# Side-chain swaps in a minibinder for a sulfur transferase

The target is a TIGR01244 family sulfur transferase from Allosphingosinicella sp.

Target sequence: MVFFRELDPQVLVADAPMRGPDMAAAAARGVTLAINNRPDHEETGQWNSLDLEEAARAAGMDYVHIPVSKEFSEDKVAALTEALLKAEGRVLMFCASGTRSTYLWALAQAKAGESPEALDRSAKRAGYSLGPLMNWLRRAGAAPE

Starting binder: QPETLQSTRIRRILSFARQQKKAGNNPKAGSFVFDKKIYDELIAKAKKLIKETGDEEGRRSLEELLAQ

A model of the two together, with the target as the first chain:
């Protein structure tokens, strides 16, 4: 069973893999955009991005695939930022456990000038720790040298 | 007072607009390049949302940004 955790009033994160039928529950929560952060083919039986997109659109949501695995490149952070700025309703982000989605959210917010410590407090309220990412968040918030 | 969906959107927009303005004021080498069109669009969207919602904190933040 998947639960939606609140990172901030606009952004929810799924704490388990999303499946097609779960999209209706997201829509019922006011989600208008689903952001899939999970690369295809990570796990046997995983719903692939094309099928999740079909399910999201059938539930009345827009859909974006921004897959992240080990590296959180600048283009992934920029893609997330663009999606968040365009979204008019709530946004659901998901991967396998929500950790990668939460990390990408934190990197985008730190780059916008949000305090890494405030981001960690918000993530912890949602059940995630940014401890492994804190140095990266501080560098992301600092202007490039 | 709990932050609303729309007040969160306004704050996110203004935070990013502020970072865009910083890039324009100090265009050092890096991954951030100022784009006036993006900045203007962010400001216009923030103004529209602030007017629609009456978000006083958002209005104050916008005024501070424009004064810089």
């Amino acid at each position: 069973m998947v639960f939606f955790r609140e990172l901030d009033p606009q952004v929810l994160v799924a704490d388990a893999p999303m499946r097609g039928p779960d999209m209706a529950a997201a829509a019922a929560r006011g989600v208008t955009l689903a952001i899939n952060n999970r690369p295809d083919h990570e796990e046997t039986g995983q719903w692939n991005s094309l099928d999740l997109e079909e399910a999201a659109r059938a539930a009345g949501m827009d859909y974006v695939h921004i897959p992240v695995s080990k590296e959180f490149s600048e283009d992934k952070v920029a893609a997330l930022t663009e999606a968040l700025l365009k979204a008019e309703g709530r946004v659901l982000m998901f991967c396998a456990s929500g950790t990668r989605s939460t990390y990408l959210w934190a990197l985008a917010q730190a780059k916008a000038g949000e305090s890494p410590e405030a981001l960690d407090r918000s993530a912890k309220r949602a059940g995630y720790s940014l401890g492994p990412l804190m140095n990266w968040l501080r560098r992301a918030g600092a202007a490039p040298e | 007072q709990p932050e609303t969906l729309q007040s969160t959107r306004i704050r996110r927009i203004l935070s990013f607009a502020r970072q865009q303005k910083k890039a324009g004021n100090n265009p050092k080498a890096g991954s951030f390049v100022f784009d006036k069109k993006i900045y203007d669009e962010l400001i216009a969207k923030a103004k529209k949302l602030i007017k629609e919602t009456g978000d006083e904190e958002g209005r104050r933040s916008l005024e501070e940004l424009l004064a810089q």

Every structure and outcome here is a computed prediction, and none has been confirmed by experiment.

## 1. R11K, A29I, F32R

The binder's R11 forms a salt bridge with the target's E114, A29 grazes P144, and F32 rests on K111. Are R11K, A29I and F32R harmful or helpful?

Neither, the prediction suggests, so the starting design stays. I29 packs on the target's P144, while K11 and R32 find no lasting partner. The gain and losses may cancel.

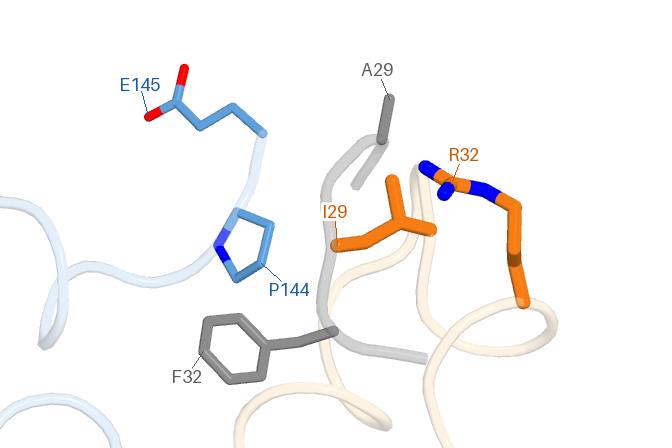
A29I and F32R near the target's P144 and E145, with the old binder overlaid on the new pose, old side chains gray, new ones orange and target residues blue. In every panel, a dashed line is a polar contact in that particular model; the text follows the consensus of the predictions, so the two can differ.

## 2. E3M, S31N, F32Y

The binder's E3 brushes the target's P9, S31 hydrogen-bonds to E74, and F32 lies against K111. Do E3M, S31N and F32Y help or hurt?

Neither, as modelled, and they are dropped. Y32 keeps an aromatic ring on the target's K111. M3 makes no steady contact and N31 only skims the surface, so the lost hydrogen bond seems to matter little in this pose.

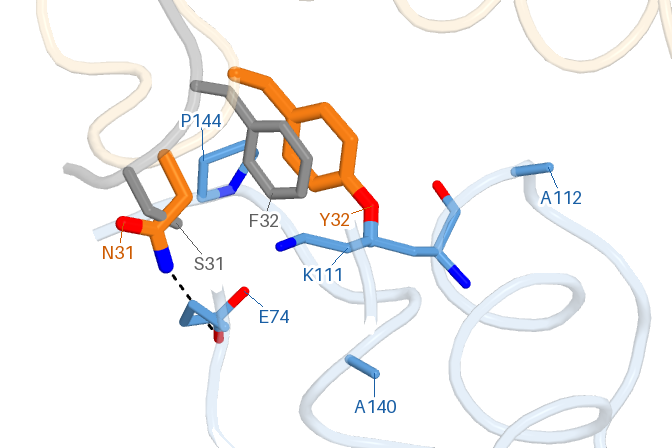
S31N and F32Y with the target's E74, K111 and P144.

## 3. R12E, F16W, L42V

The binder's R12 forms a salt bridge with the target's D8, hydrogen-bonds to Q10 and Q109, and packs on L84. F16 covers the target's T81, L85 and A112, and L42 also meets L85. Would R12E, F16W and L42V improve, impair or maintain binding?

They likely impair it severely, and no reliable complex emerges. Glutamate may be repelled by the target's D8, though the resized hydrophobic side chains could share the blame.

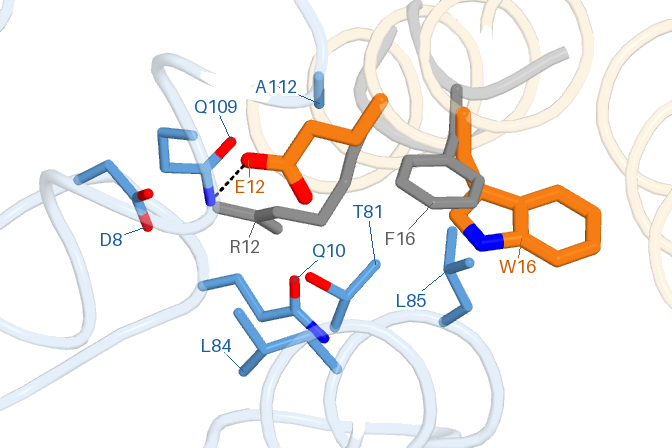
R12E and F16W with the target's D8, Q10, L85 and A112.

## 4. R9A, F16L, F32V

The binder's R9 hydrogen-bonds to the backbone of the target's A87 and leans on E88. F16 sits on the target's patch around L85, and F32 on K111. How do R9A, F16L and F32V affect binding strength?

Predicted strength falls sharply, and the binder's placement becomes uncertain. Each swap shrinks a contacting side chain, perhaps removing too much surface at once.

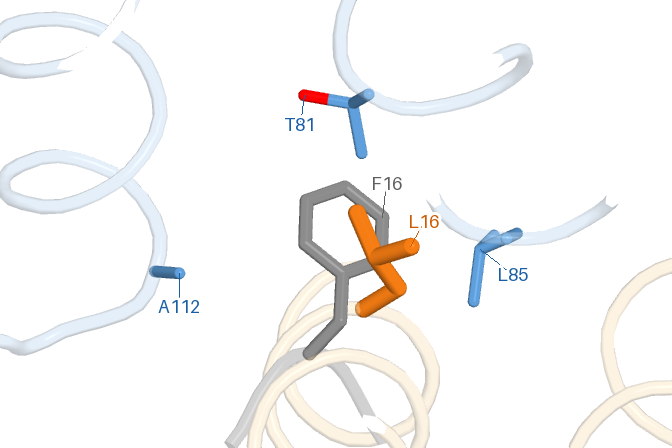
F16L with the target's T81, L85 and A112.

## 5. L5R, A29L, G30I

The binder's L5 packs on the target's Q10, G89 and R90, while A29 and G30 just reach P144. Is the variant with L5R, A29L and G30I weaker or stronger?

Much weaker, by prediction. R5 trades the target's R90 for P9, L29 packs on P144, and I30 has no partner. Charge repulsion from the target's R90, or losing a flexible glycine in the binder's loop, may be responsible.

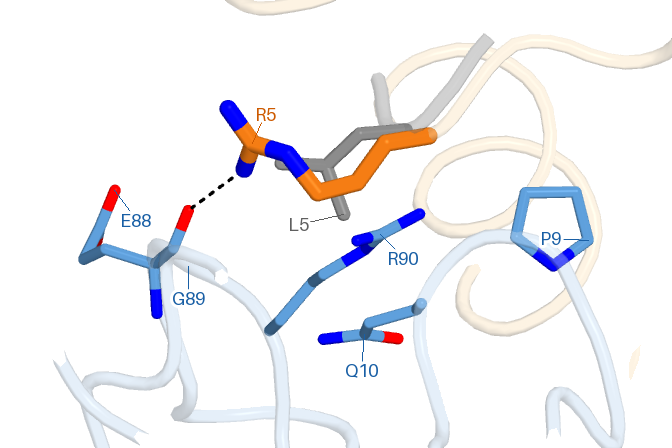
L5R with the target's P9, Q10, G89 and R90.

## 6. Q20I, A29I, F32R

The binder's Q20 has no regular target contact, A29 grazes the target's P144, and F32 rests on K111. Would Q20I, A29I and F32R be expected to raise or lower binding?

Raise it, most likely, and this becomes the best design so far. I29 now nestles among the target's E74, V77, A78 and K111, while R32 packs on A78 and forms a salt bridge with E82. The binder's G30 and S31 hydrogen-bond to the target's E74 and D75, respectively.

This acidic helix plausibly suits a hydrophobic anchor beside a positive charge. Yet A29I and F32R made none of these contacts in variant 1, which had R11K instead of Q20I. Since I20 stays off the target, any role it plays is probably indirect.

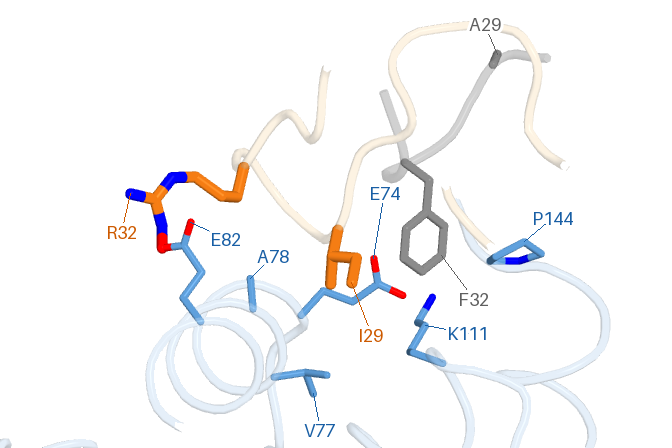
A29I and F32R with the target's E74, V77, A78 and E82, the old binder overlaid on the new pose.

## 7. Q19Y, R32Y, L42K

The binder's Q19 packs on the target's A112, R32 pairs with E82, and L42 meets L85. Are Q19Y, R32Y and L42K harmful or helpful?

Very harmful, the prediction suggests, so variant 6 stands. Y19 shifts to the target's K111, Y32 loses contact, and K42 scarcely reaches L85. The lost salt bridge and thinner hydrophobic packing could both contribute.

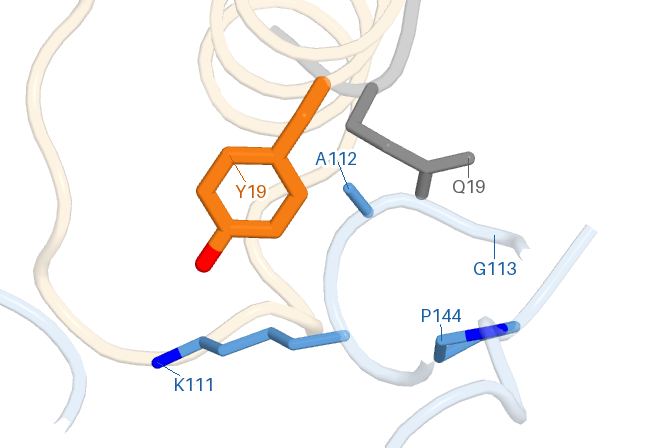
Q19Y with the target's K111 and A112.

## 8. S15I, K28Y, S31F

The binder's S15 brushes the target's A112 and E114, K28 grazes E145, and S31 hydrogen-bonds to D75 through both backbone and side chain. Do S15I, K28Y and S31F help or hurt?

They hurt considerably, as modelled. I15 packs on the target's A112 and Y28 skims P144, but F31 comes away and I29 loses most of its packing. Phenylalanine has no hydroxyl to offer the target's D75, which may loosen the whole segment.

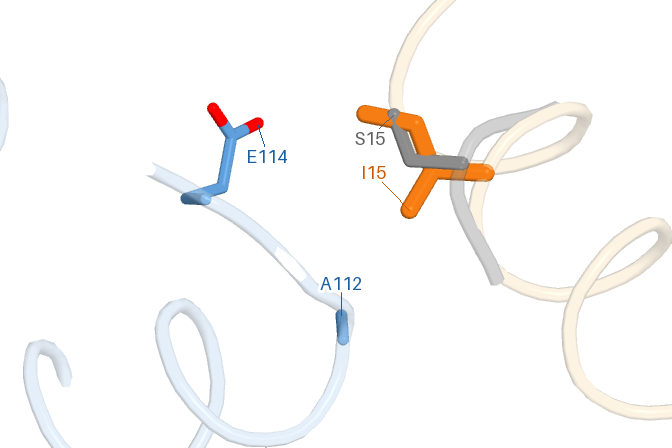
S15I with the target's A112 and E114.

## 9. T8V, R11K, P27L

The binder's T8 packs on the target's D8 and P9, while R11 and P27 have no steady partner in the best design so far. Would T8V, R11K and P27L improve, impair or maintain binding?

They likely improve it, and all are carried forward. V8 rests on the target's P9, K11 forms a salt bridge with E114, and the unchanged F34 gains packing on A78. L27 makes no direct contact. Valine suits proline's nonpolar ring and lysine suits glutamate, but no single swap can take the credit.

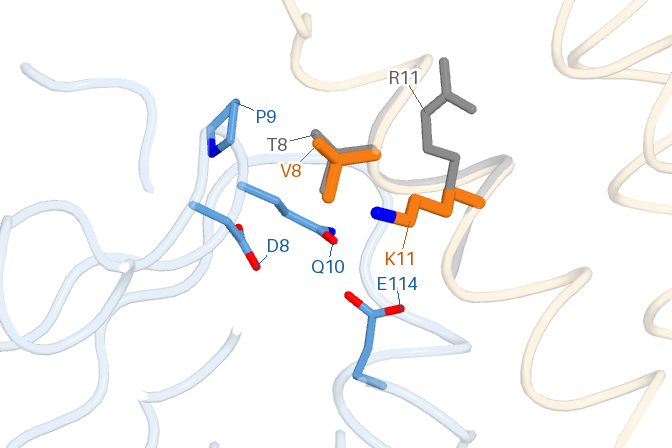
T8V and R11K with the target's D8, P9 and E114.

## 10. R12Q, Q19N, K22Q

The binder's R12 engages the target's D8, Q10, L84 and Q109, Q19 lies on A112, and K22 is free. How do R12Q, Q19N and K22Q affect binding strength?

Predicted strength drops steeply, leaving variant 9 in place. Q12 packs only on the target's L85, N19 hydrogen-bonds to the backbone of K111, and Q22 remains free. Shorter, neutral glutamine probably cannot fill arginine's site, and new binder salt bridges to the target's E88 do not compensate.

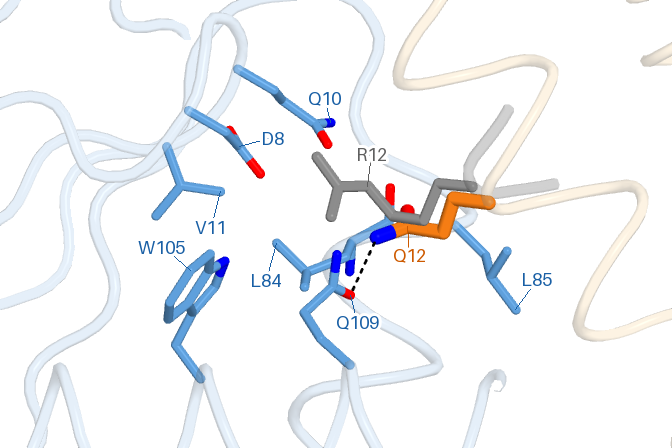
R12Q with the target's D8, Q10, L85 and Q109.

## 11. L5H, R12G, G30R

The binder's L5 lies on the target's G89 and R90, R12 pairs with D8, and G30's backbone hydrogen-bonds to E74. Is the variant with L5H, R12G and G30R weaker or stronger?

Far weaker, by prediction, with no dependable pose. Glycine removes the whole side chain at position 12 and may destabilize the binder's helix, although the other swaps also disturb contact points.

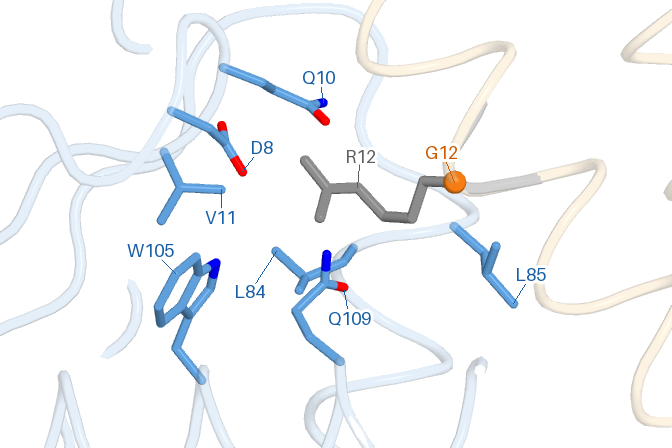
R12G with the target's D8, Q10 and Q109, the variant overlaid on the earlier design's pose.

## 12. Q6V, S15V, F34T

The binder's Q6 and S15 lightly touch the target's E88 and A112, respectively, while F34 packs on A78 and E82. Would Q6V, S15V and F34T be expected to raise or lower binding?

Lower it greatly, most likely. V6 and T34 make no lasting contact. V15 reaches the target's A112, but the binder's F16 and Q19 leave it. Crowding there and the missing ring at position 34 are both plausible causes.

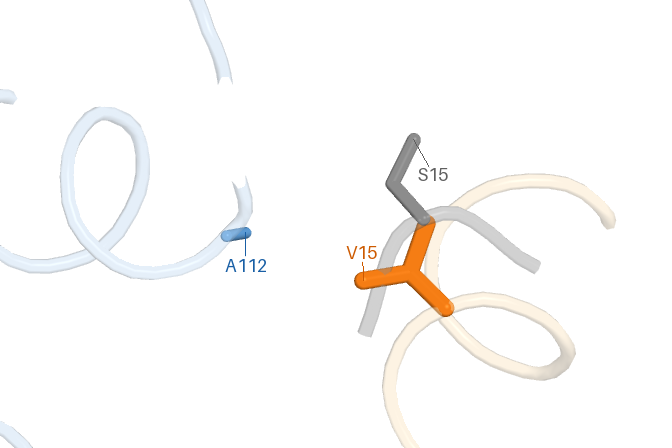
S15V with the target's A112.

## 13. F16M, I29L, K45S

The binder's F16 covers the target's T81, L85 and A112, I29 sits by V77 and A78, and K45 hydrogen-bonds to the backbone of L85. Are F16M, I29L and K45S harmful or helpful?

Neither, the prediction suggests, so they are not kept. M16 and L29 retain the same partners, implying that these sites accept similar hydrophobic side chains. S45 loses the hydrogen bond at little apparent cost.

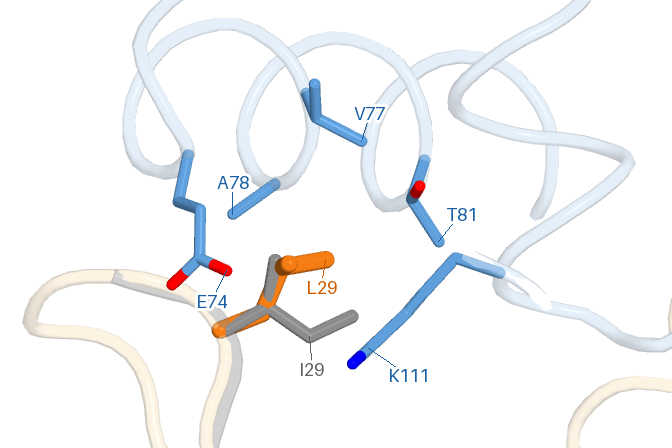
I29L with the target's E74, V77, A78 and K111.

## 14. R9Y, S15V, R32A

The binder's R9 contacts the target's Q10, A87 and E88, S15 grazes A112, and R32 pairs with E82. Do R9Y, S15V and R32A help or hurt?

They hurt, as modelled. Y9 hydrogen-bonds to the backbone of the target's L85 and V15 packs on A112, but A32 hardly reaches the surface. Losing the salt bridge to the target's E82 may outweigh the new contacts.

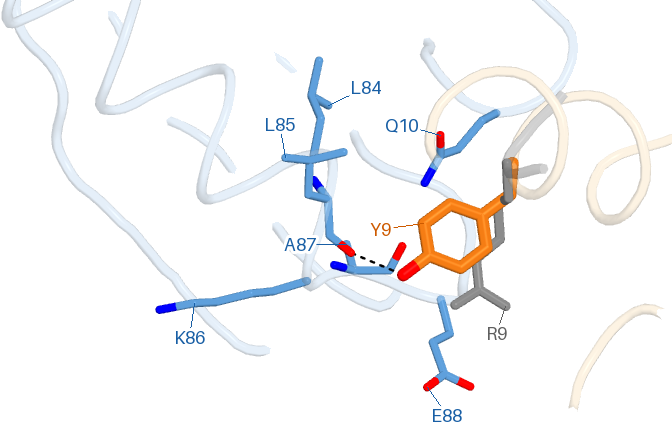
R9Y with the target's L85, A87 and E88.

## 15. Q6M, R12V, F34Y

The binder's Q6 brushes the target's E88, R12 reaches D8, Q10, L84 and Q109, and F34 lies on A78 and E82. Would Q6M, R12V and F34Y improve, impair or maintain binding?

They likely impair it heavily. M6 still only brushes the target's E88, Y34 hydrogen-bonds to E82 but leaves A78, and V12 meets only L85. Valine seems too short to stand in for arginine.

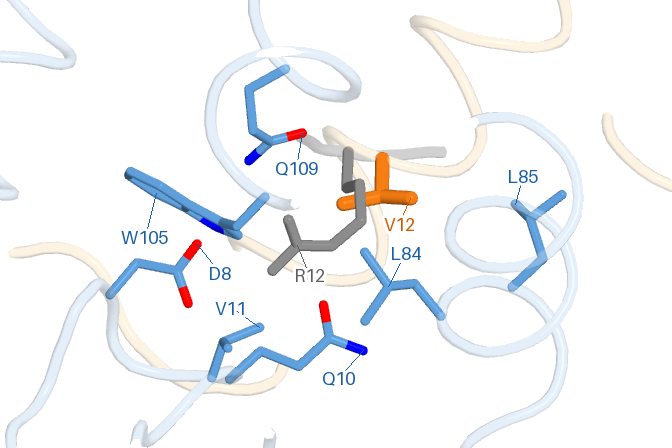
R12V with the target's D8, Q10, L84 and L85.

## 16. Q19Y, I29V, F34K

The binder's Q19 rests on the target's A112, while I29 and F34 pack along the helix bearing A78. How do Q19Y, I29V and F34K affect binding strength?

Predicted strength falls sharply. Y19 again moves to the target's K111, V29 and K34 lose contact, and the hydrogen bonds from the binder's G30 and S31 disappear. That loop probably depends on the hydrophobic anchors flanking it.

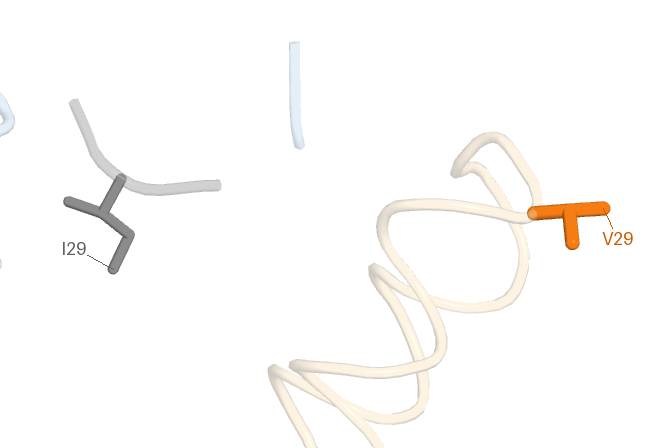
I29V, with the old binder overlaid on the new pose and no target residue close enough to draw.

## 17. R12M, K22L, F34W

The binder's R12 bonds with the target's D8, Q10 and Q109 and packs on L84. K22 is free, and F34 lies on the target's A78 and E82. Is the variant with R12M, K22L and F34W weaker or stronger?

Neither, by prediction, and variant 9 stays. M12 gives up the polar bonds but packs on the target's T81, L84 and L85. W34 keeps the target's A78, and L22 stays free. A long hydrophobic side chain may therefore substitute for the charge at position 12, though the tryptophan could be helping.

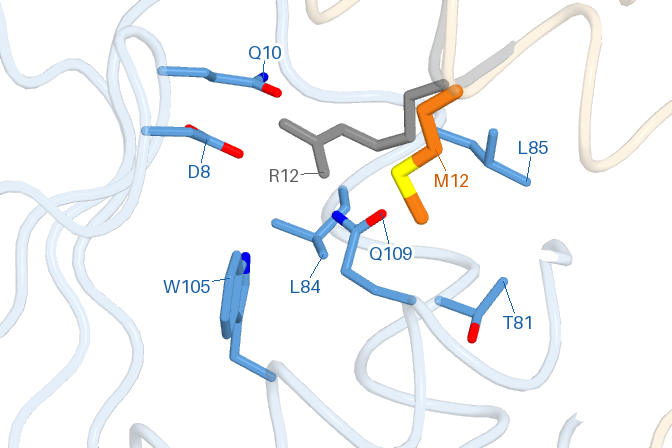
R12M with the target's D8, T81, L84 and L85.

## 18. S61T, L66E, A67S

The binder's S61, L66 and A67 sit on its third helix without steady target contacts. Would S61T, L66E and A67S be expected to raise or lower binding?

Neither; binding would likely be unchanged, and the swaps are dropped. The new residues also stay off the target, which probably explains the tolerance.

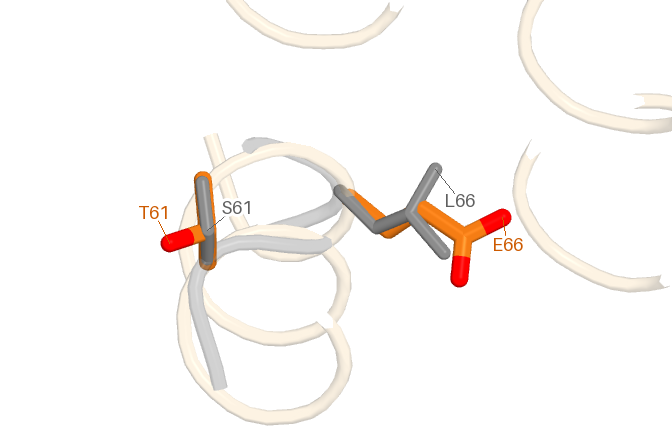
S61T and L66E, with no target residue close enough to draw.

## 19. V8F, F34M, L42N

The binder's V8 packs on the target's P9, F34 on A78 and E82, and L42 on L85. Are V8F, F34M and L42N harmful or helpful?

Harmful, the prediction suggests. F8 spreads over the target's D8, P9 and Q10, but M34 and N42 retain only glancing contact. The larger side chain at position 8 apparently cannot offset the thinner packing elsewhere.

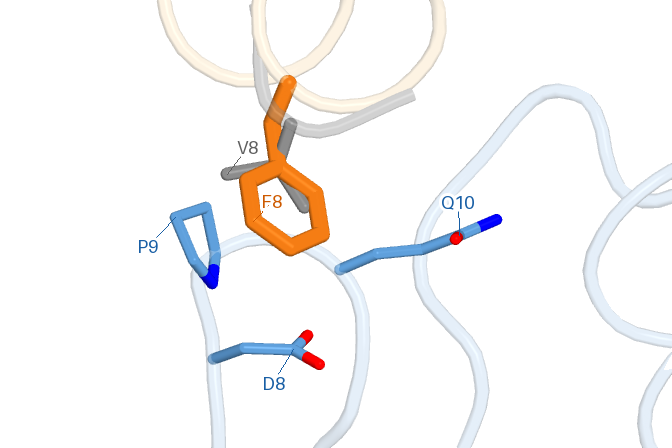
V8F with the target's D8, P9 and Q10.

## What does this target want from a binder?

The best design overall is variant 9, which carries T8V, R11K, Q20I, P27L, A29I and F32R. It is predicted to bind far better than the start, with a confidently modelled interface.

Final binder: QPETLQSVRIKRILSFARQIKKAGNNLKIGSRVFDKKIYDELIAKAKKLIKETGDEEGRRSLEELLAQ

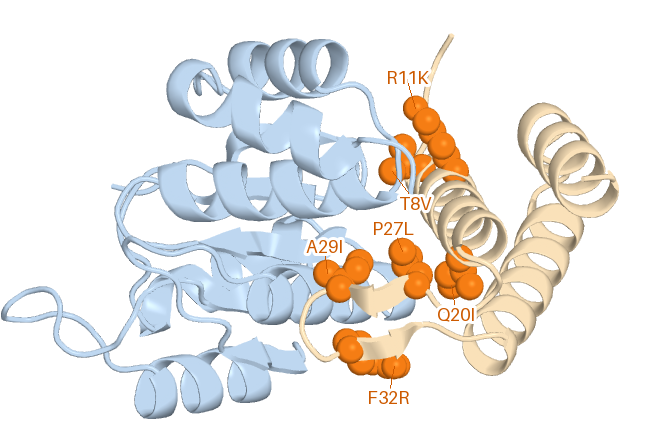
The final complex, with the target pale blue, the binder pale orange and side chains that differ from the start as orange spheres.

On the binder's first helix, the predictions favor a long side chain at position 12: arginine reaching the target's D8, Q10 and Q109, or possibly methionine packing on L84 and L85. Phenylalanine or methionine at binder position 16, supported by L42 on the second helix, covers the target's L85. The binder's L5, V8 and R9 meet the target's loops around P9 and E88, while K11 pairs with the target's E114 and Q19 rests on A112.

Against the target's helix from E74 to E82, the predictions favor isoleucine or leucine at binder position 29, G30 and S31 for hydrogen bonds, arginine at 32, and phenylalanine or tryptophan at 34.

They disfavor short or acidic residues at binder position 12, branched ones at 15, tyrosine at 19, bulk at 30, and smaller or polar replacements at 34 and 42. Extra contacts alone are no guide: a salt bridge from the binder's R9 to the target's E88 appears only in variants predicted to be much weaker. Because every swap comes in a group, these preferences remain inferences.